The starting design is an antibody Fv directed at a T6SS immunity protein Tdi1 C-terminal domain-containing protein from Sandaracinus amylolyticus, possibly a single domain of it. All structures and outcomes here come from computational prediction, and none has been measured.

Target sequence: MSFRAYFARVTVSSDEILKDWRWLVGPSREVWRVTTWGDAMLRDRDGSIDLLDLSEGVLLRIGGSEADVERALERVEVQDEWLRASLVDRQARLGMRPGVDECLAYRVPPIFGAGFGPENVEVRPIVPHFAFTGQLMQQVKALPAGTQIARLTVDGNDPGTQAPKRPWWRFW

Starting design: VH: QVQLQQSGPELVRPGVSVKISCKGSGYGFNLLYVHWVKQSHAESLEWIGVIRASFNSINYNQKFKDKATMTVDISSSTAYLELARLTSEDSAIYYCARTLRFSGGIAYWGQGTLVTVSS VL: DIVMTQTPKFLLVSAGDKVTITCKASQSVGYDFTWYQQKPGQSPKLLIYYADIRAAGVPDRFTGSGYGTDFTFTISTVQAEDLAVYFCQQYYNNTVTFGGGTKVEIK

Folding the sequences together gives this model.
Amino acid sequence: MSFRAYFARVTVSSDEILKDWRWLVGPSREVWRVTTWGDAMLRDRDGSIDLLDLSEGVLLRIGGSEADVERALERVEVQDEWLRASLVDRQARLGMRPGVDECLAYRVPPIFGAGFGPENVEVRPIVPHFAFTGQLMQQVKALPAGTQIARLTVDGNDPGTQAPKRPWWRFW
Amino acid sequence: QVQLQQSGPELVRPGVSVKISCKGSGYGFNLLYVHWVKQSHAESLEWIGVIRASFNSINYNQKFKDKATMTVDISSSTAYLELARLTSEDSAIYYCARTLRFSGGIAYWGQGTLVTVSS
Amino acid sequence: DIVMTQTPKFLLVSAGDKVTITCKASQSVGYDFTWYQQKPGQSPKLLIYYADIRAAGVPDRFTGSGYGTDFTFTISTVQAEDLAVYFCQQYYNNTVTFGGGTKVEIK
């Protein structure tokens, strides 16, 4: 399967997507691609490409140009690292296929102690997802070093039991 | 491609400290998440801890809390493990490692650093 | 806190045999579960993550299954190059525990 299957179908603007991420990505970067997992590949003024990882709140240089990135993405291990391709494929087999302006996302970010498994994954609208995660990561990154981030669960200590039916972003 | 290169073997006397380095390289690769693992023999892997520079957090295995100190220098892409007050029980191979970006699976392992504590 | 009980400790098999290794966690870890291969003189290599997803480049003969506390790793038709120690690992709740390992030898 072409790596292009792991890009989201997007009609919303870069400014709508990035408004709550400018603290990290700056004023000049524009969205080149949103991935099916709800990360973003951003183009800087000089044509270089950065991966915005929403789950970690980081920006990673991945190529000097769009062509460099596409060349690298021909390898399946790069598709896994940058696009989370194996996880996207698993969620698709479970019937989770995002539509236009939608993405996959963790229901509860793993930094709060939730698992990485399919039960902690859902389909979300891109703009609200980017907005809430951007605000959340900005606050989390301002915390003192060594601050423990509490595990989030609604059903006790079992990570394999039922998760809350609402997206976590509704509790903020 | 992605590589984690560790410093060479250490032969030390009991009571001293040792500092192991782990340098990461590779396009799009970073050391914002680094694990350290101890291997005392072929069938014994013990987790020492994880440093998450992206969140300014460090989680140690309680067993190693008073033994090990993990740090990362992001600008040089180098992680460090310092082991204090070494005893013969600290003789082992020590690995630095990084998870896949999207799971807790540890996909990138250094070659290991042999530490030998001899009297 | 979470103990990983890995069985068996040893397997001596012929090429072409099926290998089955199990791990039991002392409490549920959901899908936060991984299998590694370590060949003599090498670093561990990730084979299976999320209990059943093969890492890139891992042959189809390696499979994993399970959820919660009971996990199974299988080599459908073992080959000579599969001589290794195999480890299970959980990573639930920001902690990591390895199983005791299974040495697989080929006659």
């Amino acid at each position: 399967m072409s790596f292009r299957a792991y890009f989201a179908r997007v009609t919303v603007s870069s400014d709508e997507i990035l408004k709550d991420w400018r603290w990290l990505v700056g004023p000049s970067r524009e969205v080149w691609r949103v991935t099916t997992w709800g990360d973003a590949m951003l183009r800087d003024r000089d044509g270089s490409i950065d991966l915005l990882d929403l789950s970690e709140g980081v920006l990673l240089r991945i190529g000097g140009s769009e062509a460099d990135v596409e060349r690298a993405l021909e390898r399946v291990e790069v598709q896994d690292e940058w696009l989370r391709a194996s996880l996207v494929d698993r969620q698709a087999r479970l019937g989770m296929r995002p539509g236009v302006d939608e993405c996959l996302a963790y229901r509860v970010p793993p930094i709060f102690g939730a698992g990485f498994g399919p039960e902690n994954v859902e389909v979300r609208p891109i703009v609200p997802h980017f907005a809430f995660t951007g605000q959340l990561m900005q606050q989390v990154k301002a915390l003192p070093a060594g601050t423990q981030i509490a595990r989030l669960t609604v059903d006790g200590n079992d990570p394999g039991t039922q998760a809350p039916k609402r997206p976590w972003w509704r509790f903020w | 491609q992605v590589q984690l290169q560790q410093s060479g073997p250490e032969l030390v006397r009991p009571g001293v400290s040792v500092k192991i380095s782990c340098k990461g390289s590779g396009y799009g690769f970073n050391l914002l998440y680094v694990h350290w693992v101890k291997q005392s023999h072929a069938e014994s892997l013990e987790w020492i801890g994880v440093i998450r520079a992206s969140f300014n957090s460090i989680n140690y295995n309680q067993k190693f809390k008073d033994k090990a100190t993990m740090t990362v220098d992001i600008s040089s892409s180098t992680a460090y493990l310092e082991l204090a007050r070494l005893t013969s029980e600290d003789s082992a191979i020590y690995y630095c490692a990084r998870t896949l970006r999207f799971s807790g699976g540890i996909a990138y392992w250094g070659q290991g650093t042999l530490v030998t504590v001899s009297s | 806190d979470i103990v990983m009980t890995q069985t068996p400790k040893f397997l001596l098999v012929s090429a072409g045999d099926k290998v089955t290794i199990t791990c039991k966690a002392s409490q549920s870890v959901g899908y936060d579960f991984t299998w590694y291969q370590q060949k003599p003189g090498q670093s561990p290599k990730l084979l299976i993550y999320y209990a059943d997803i093969r890492a890139a480049g891992v042959p189809d003969r390696f499979t994993g299954s399970g959820y919660g506390t009971d996990f199974t790793f299988t080599i459908s038709t073992v080959q000579a190059e599969d001589l290794a120690v195999y480890f299970c690992q959980q990573y639930y709740n920001n902690t990591v525990t390895f199983g005791g390992g299974t040495k697989v030898e080929i006659k």

Numbering is sequential along each chain. Binder residues are marked heavy or light, and all others belong to the target.

CDR-H3 faces an acidic patch, where heavy R101 forms salt bridges with D39 and D53, heavy R98 pairs with E81, and heavy Y108 hydrogen bonds to E81. CDR-H1 lies along E56 to G63, and heavy F55 in CDR-H2 reaches I111, M137 and V140. In CDR-L2, light Y50 rests on L87, F116 and G117, while light D52 pairs with R90. Each step modifies the parent, the best design up to that point.

## Step 1

Heavy Y33R, light Y31D and light D52Q together leave predicted binding about the same. In CDR-H1, the arginine loses the tyrosine's hydrogen bond to E56. The salt bridge with R90 passes from light D52 to light D31 in CDR-L1, an exchange that may offset the lost charge. The parent stays.

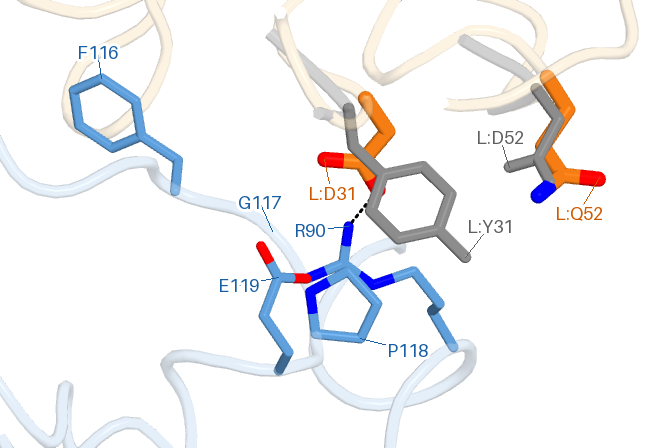
Light Y31D and D52Q near R90 and F116 to E119, with old side chains gray, new ones orange and target residues blue. In every panel, a dashed line is a polar contact in that particular model; the text goes by what most predictions agree on, which may be fewer bonds.

## Step 2

Heavy Y27W with light Y31L is expected to have little effect on affinity. The larger CDR-H1 ring leaves I62 and G63 for W82, and the CDR-L1 leucine settles against P118, which the tyrosine only grazed. This largely trades one nonpolar contact for another, and neither substitution is kept.

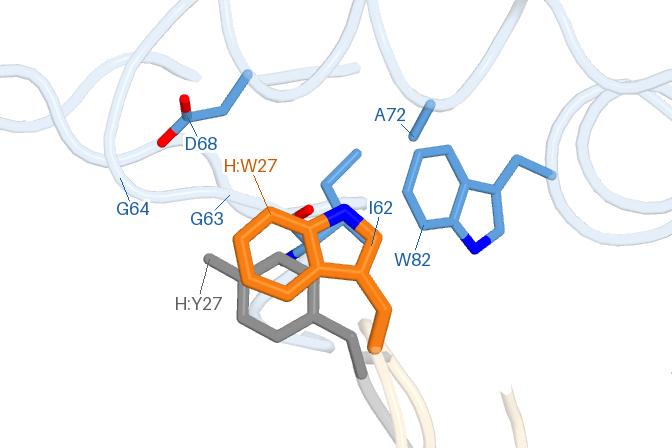
Heavy Y27W with I62, G63, G64 and W82.

## Step 3

Predicted binding is essentially unchanged by heavy F29N. Neither side chain at this CDR-H1 position makes steady contact with the target, which probably explains the indifference. The parent is retained.

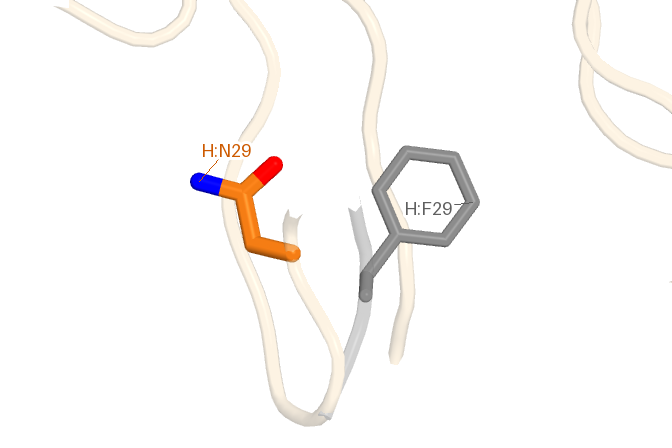
Heavy F29N, with no target residue close enough to draw.

## Step 4

Heavy R98Y, heavy Y108M and light G30S are predicted to impair binding severely. The CDR-H3 substitutions remove the salt bridge and hydrogen bond to E81, and the shifted pose loses CDR-H1 packing on I62 and G63. Light S30 in CDR-L1 gains a hydrogen bond to E119. Depriving the E81 carboxylate of these partners is the likeliest cost, and the set is discarded.

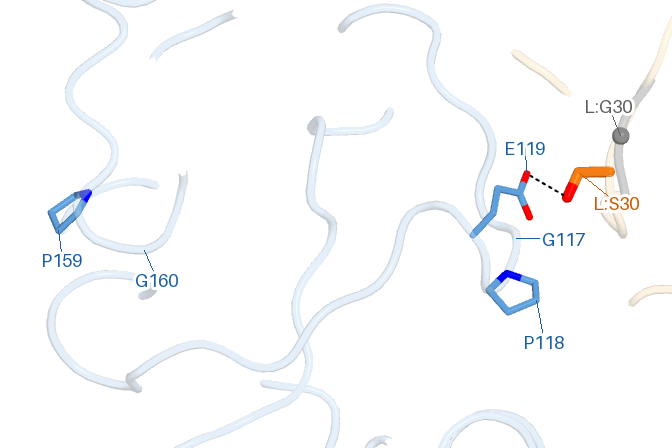
Light G30S near G117, P118 and E119.

## Step 5

The combination of light G30D, I53V and V96K is expected to enhance affinity. In CDR-L2, the isoleucine packed on R90, whereas the shorter valine lies against S86, L87 and R90, perhaps fitting this helix more closely. Light D30 in CDR-L1 and light K96 in CDR-L3, like their predecessors, have no steady contacts. The pose shifts, adding a backbone hydrogen bond from heavy R101 to R84. No substitution can be credited alone, and all three enter the new parent.

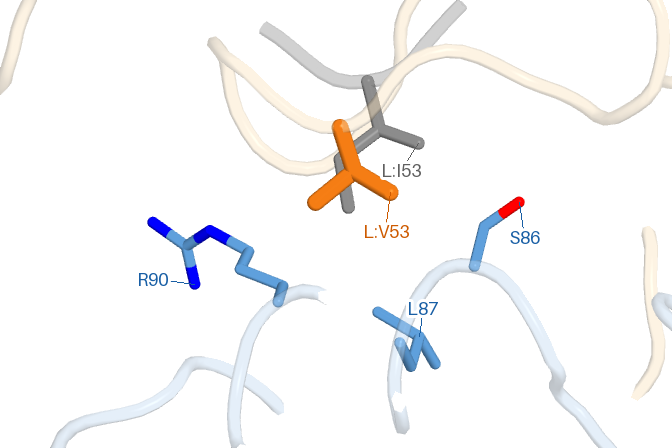
Light I53V beside S86, L87 and R90.

## Step 6

Heavy F55Q and R101Q are together predicted to impair binding. The CDR-H2 glutamine only brushes E56, where the phenylalanine packed. Heavy Q101 hydrogen bonds to D53 and R84 but, being neutral, cannot reproduce the arginine's salt bridges with D39 and D53. That loss plausibly outweighs new contacts elsewhere in the shifted pose. The parent stays.

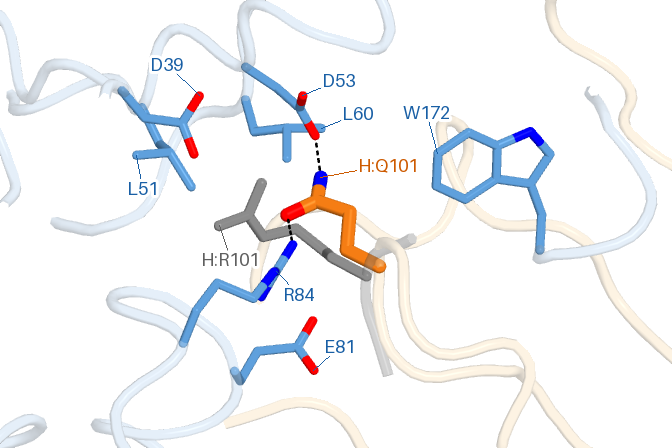
Heavy R101Q among D39, D53, E81 and R84.

## Step 7

On its own, heavy R101Y is expected to reduce affinity. The ring packs on D53, L60, E81 and R84 but gives up the salt bridges and the hydrogen bonds to the E81 and W82 backbone. Filling the site appears insufficient without the arginine's polar interactions, so heavy R101 remains.

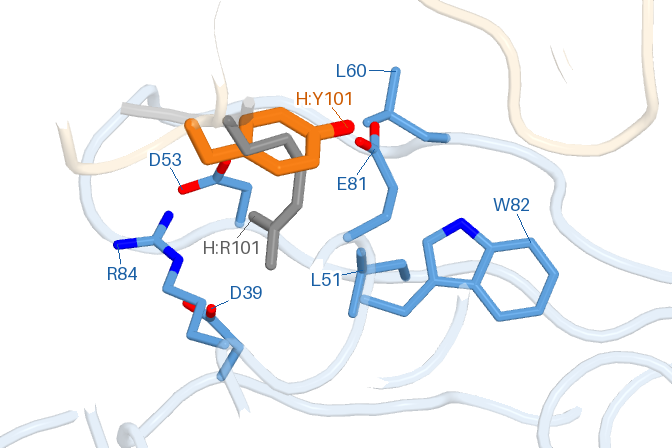
Heavy R101Y among D39, D53, L60, E81 and R84.

## Step 8

Heavy G28A, light R54F and light N94T are expected to reduce affinity sharply. CDR-H1 loses the backbone hydrogen bond between heavy G28 and R61, and heavy Y27 leaves I62 and G63. Light F54 in CDR-L2 gains a backbone hydrogen bond to S86, while the CDR-L3 position stays out of contact. Glycine may permit a close approach that a methyl group prevents, although this is not tested alone. None is kept.

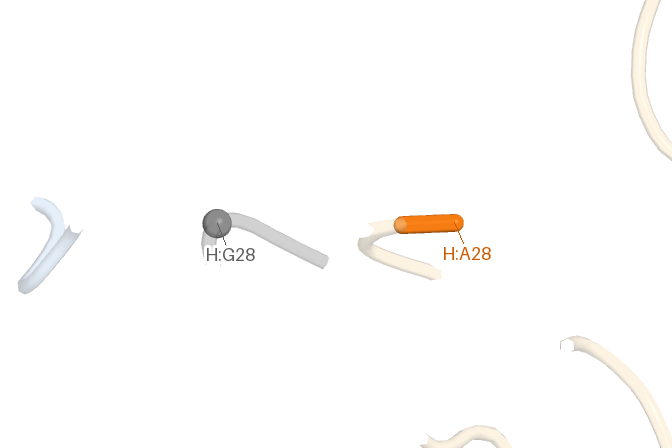
Heavy G28A, with the old binder laid onto the new pose and no target residue close enough to draw.

## Step 9

Heavy R52Y makes no appreciable difference to predicted binding. The CDR-H2 arginine had no steady contact, whereas the tyrosine packs on W168 and W172 in the target's C-terminal tail. Heavy Y33 and H35 also meet W172, but light Y50 loses its hydrogen bond to the F116 backbone. The added aromatic contact brings no evident net benefit, and the parent stays.

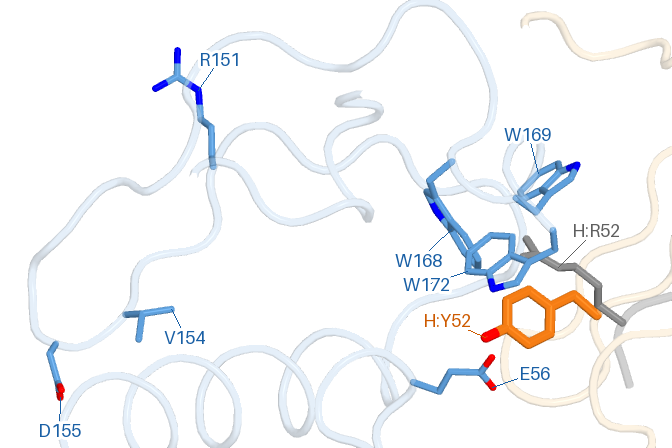
Heavy R52Y near E56, W168, W169 and W172.

## Step 10

Heavy G28R, heavy L32K and light Y50R are predicted to impair binding greatly. The variant has no reliably modelled pose, so its contacts cannot be read. In the parent, these CDR-H1 and CDR-L2 residues meet the R61 backbone, V58, and L87, F116 and G117, respectively. Long cationic side chains may suit such close or nonpolar sites poorly. The set is dropped.

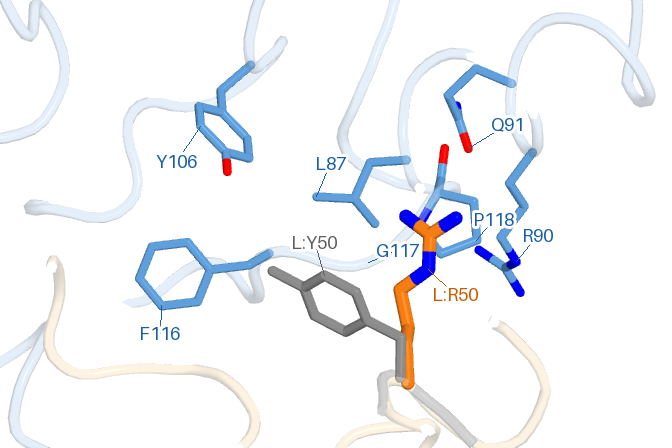
Light Y50R near L87, R90, F116 and G117, with the variant laid onto the parent's pose.

## Step 11

Affinity is expected to fall with heavy N59K, heavy Y108R and light D52P. Heavy R108 replaces the tyrosine's hydrogen bond and packing on E81 with a salt bridge, and the CDR-H2 lysine finds no partner. The proline removes the salt bridge to R90 and may distort CDR-L2, since light Y50 also loses its hydrogen bond to F116. The parent is retained.

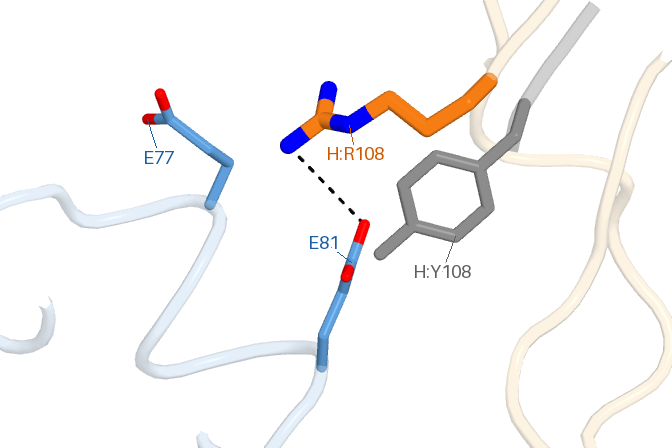
Heavy Y108R with E77 and E81.

## Step 12

Heavy R98P with light D52S is predicted to impair binding drastically. No dependable pose emerges. The substitutions remove the charges that paired with E81 and R90, and proline may also strain the base of CDR-H3. As in step 4, a large predicted loss accompanies replacement of heavy R98, though again alongside other changes. Neither is kept.

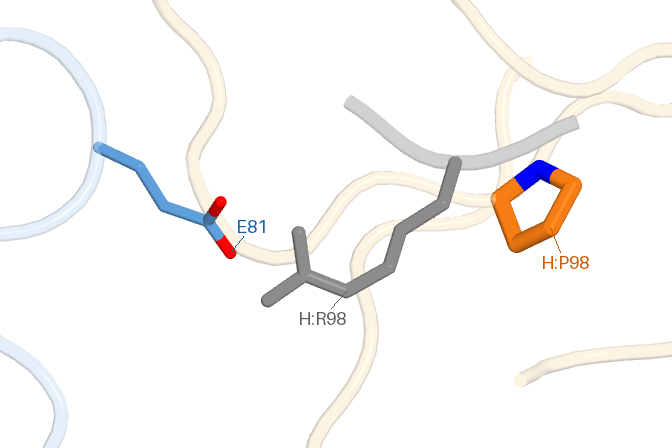
Heavy R98P beside E81.

## Step 13

Heavy Y33H and R52S are predicted to improve binding. Where the CDR-H1 tyrosine only packed on E56, the histidine also hydrogen bonds to it and lies against W172. The serine touches W172 too, heavy H35 bonds to that residue's backbone, and heavy F55 gains W168. Smaller side chains may make room for the tail while restoring a polar partner for E56. Their contributions cannot be separated, and both enter the new parent.

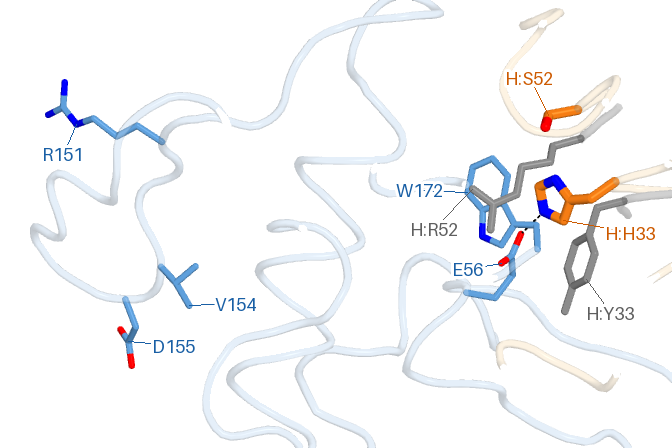
Heavy Y33H and R52S with E56 and W172.

## Step 14

Heavy R101K with light Y31G is expected to reduce affinity. Lysine keeps the salt bridge with D53 but loses D39 and the hydrogen bonds to the E81 and W82 backbone, and neighboring CDR-H3 residues let go of F171. The CDR-L1 glycine gives up only a marginal contact with E119. This suggests the site needs arginine's branched, hydrogen-bonding guanidinium as well as its charge. The parent stays.

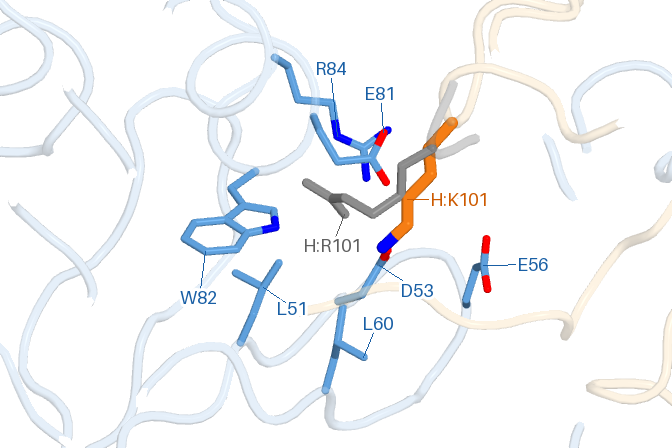
Heavy R101K among L51, D53, E81 and W82.

## Step 15

Light Y50T is predicted to improve binding. The tyrosine packed on F116 and G117 and hydrogen bonded to their backbone, while the threonine only skims this surface. Elsewhere, heavy F102 gains a backbone hydrogen bond to Y106 and light Y31 packs on E119, but heavy L100 leaves D80 and E81. The contacts do not clearly explain the gain. This variant becomes the parent.

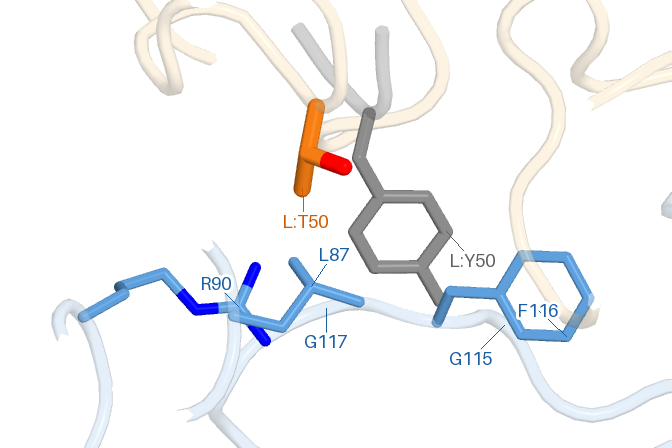
Light Y50T near L87, R90, F116 and G117.

## Step 16

Heavy S52R and light V53I, both returns to starting residues, are expected to reduce affinity markedly. The isoleucine touches S86, L87 and R90 just as the valine does. The arginine grazes W169, where the parent's serine has no steady contact, and nearby heavy S54 loses its hydrogen bond to K141. Crowding of the tail is possible, but these modest changes do not account for the size of the effect. Both are rejected.

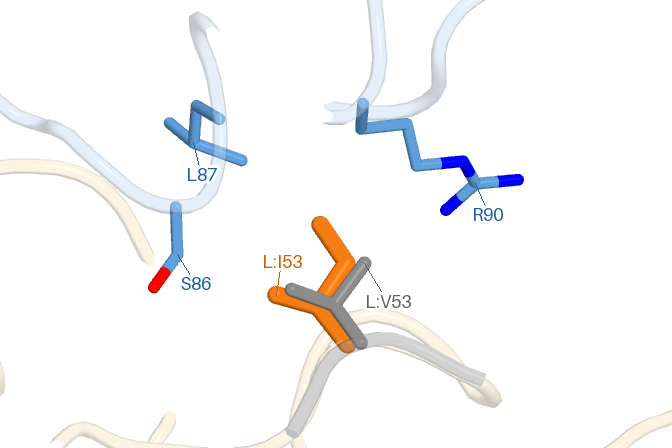
Light V53I beside S86, L87 and R90.

## Step 17

With heavy S57T and light Y91F, expected affinity holds roughly steady. The CDR-H2 threonine packs on W168 as the serine did, and the CDR-L3 phenylalanine keeps F171 while adding F116. These conservative changes appear tolerated, and the parent stands.

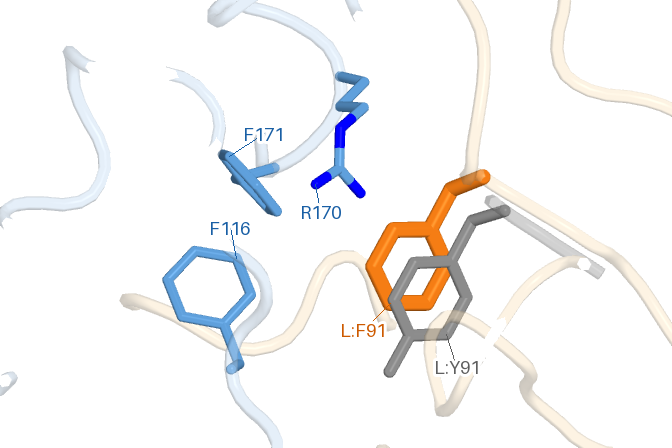
Light Y91F with F116, R170 and F171.

## The final design

The best design comes from step 15 and carries heavy Y33H and R52S with light G30D, Y50T, I53V and V96K. It is predicted to bind far better than the start, with a confidently modelled interface.

Final design: VH: QVQLQQSGPELVRPGVSVKISCKGSGYGFNLLHVHWVKQSHAESLEWIGVISASFNSINYNQKFKDKATMTVDISSSTAYLELARLTSEDSAIYYCARTLRFSGGIAYWGQGTLVTVSS VL: DIVMTQTPKFLLVSAGDKVTITCKASQSVDYDFTWYQQKPGQSPKLLIYTADVRAAGVPDRFTGSGYGTDFTFTISTVQAEDLAVYFCQQYYNNTKTFGGGTKVEIK

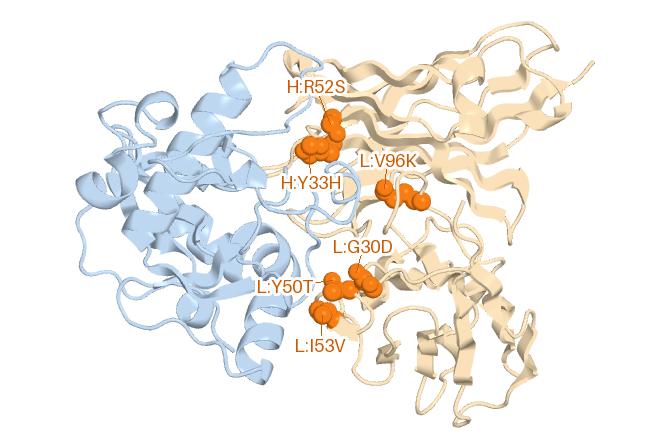
The final complex, with the target pale blue, the binder pale orange and side chains that differ from the start as orange spheres.

## What the target wants

The predictions favor arginine against the acidic patch, with heavy R101 at D39 and D53, and heavy R98 at E81 supported by heavy Y108. CDR-H1 should stay close to the V58 to G63 strand through heavy Y27, G28 and L32.

The favored design also holds the C-terminal tail. Heavy H33 links E56 with W172, heavy H35 and F55 flank W172, and a small serine occupies heavy 52. Acidic light D30 and D32 pair with R166, light D32 also pairs with R170, and light K96 bonds to the R170 backbone. Near S86, L87 and R90, the predictions favor compact side chains, threonine at light 50 and valine at light 53.

Replacing heavy R101 is best avoided, even with lysine. The evidence against replacing heavy R98, enlarging heavy G28 or placing proline at light 52 comes only from combined substitutions, as does that against restoring heavy R52 and light I53. Extra contacts alone do not reliably improve predicted binding.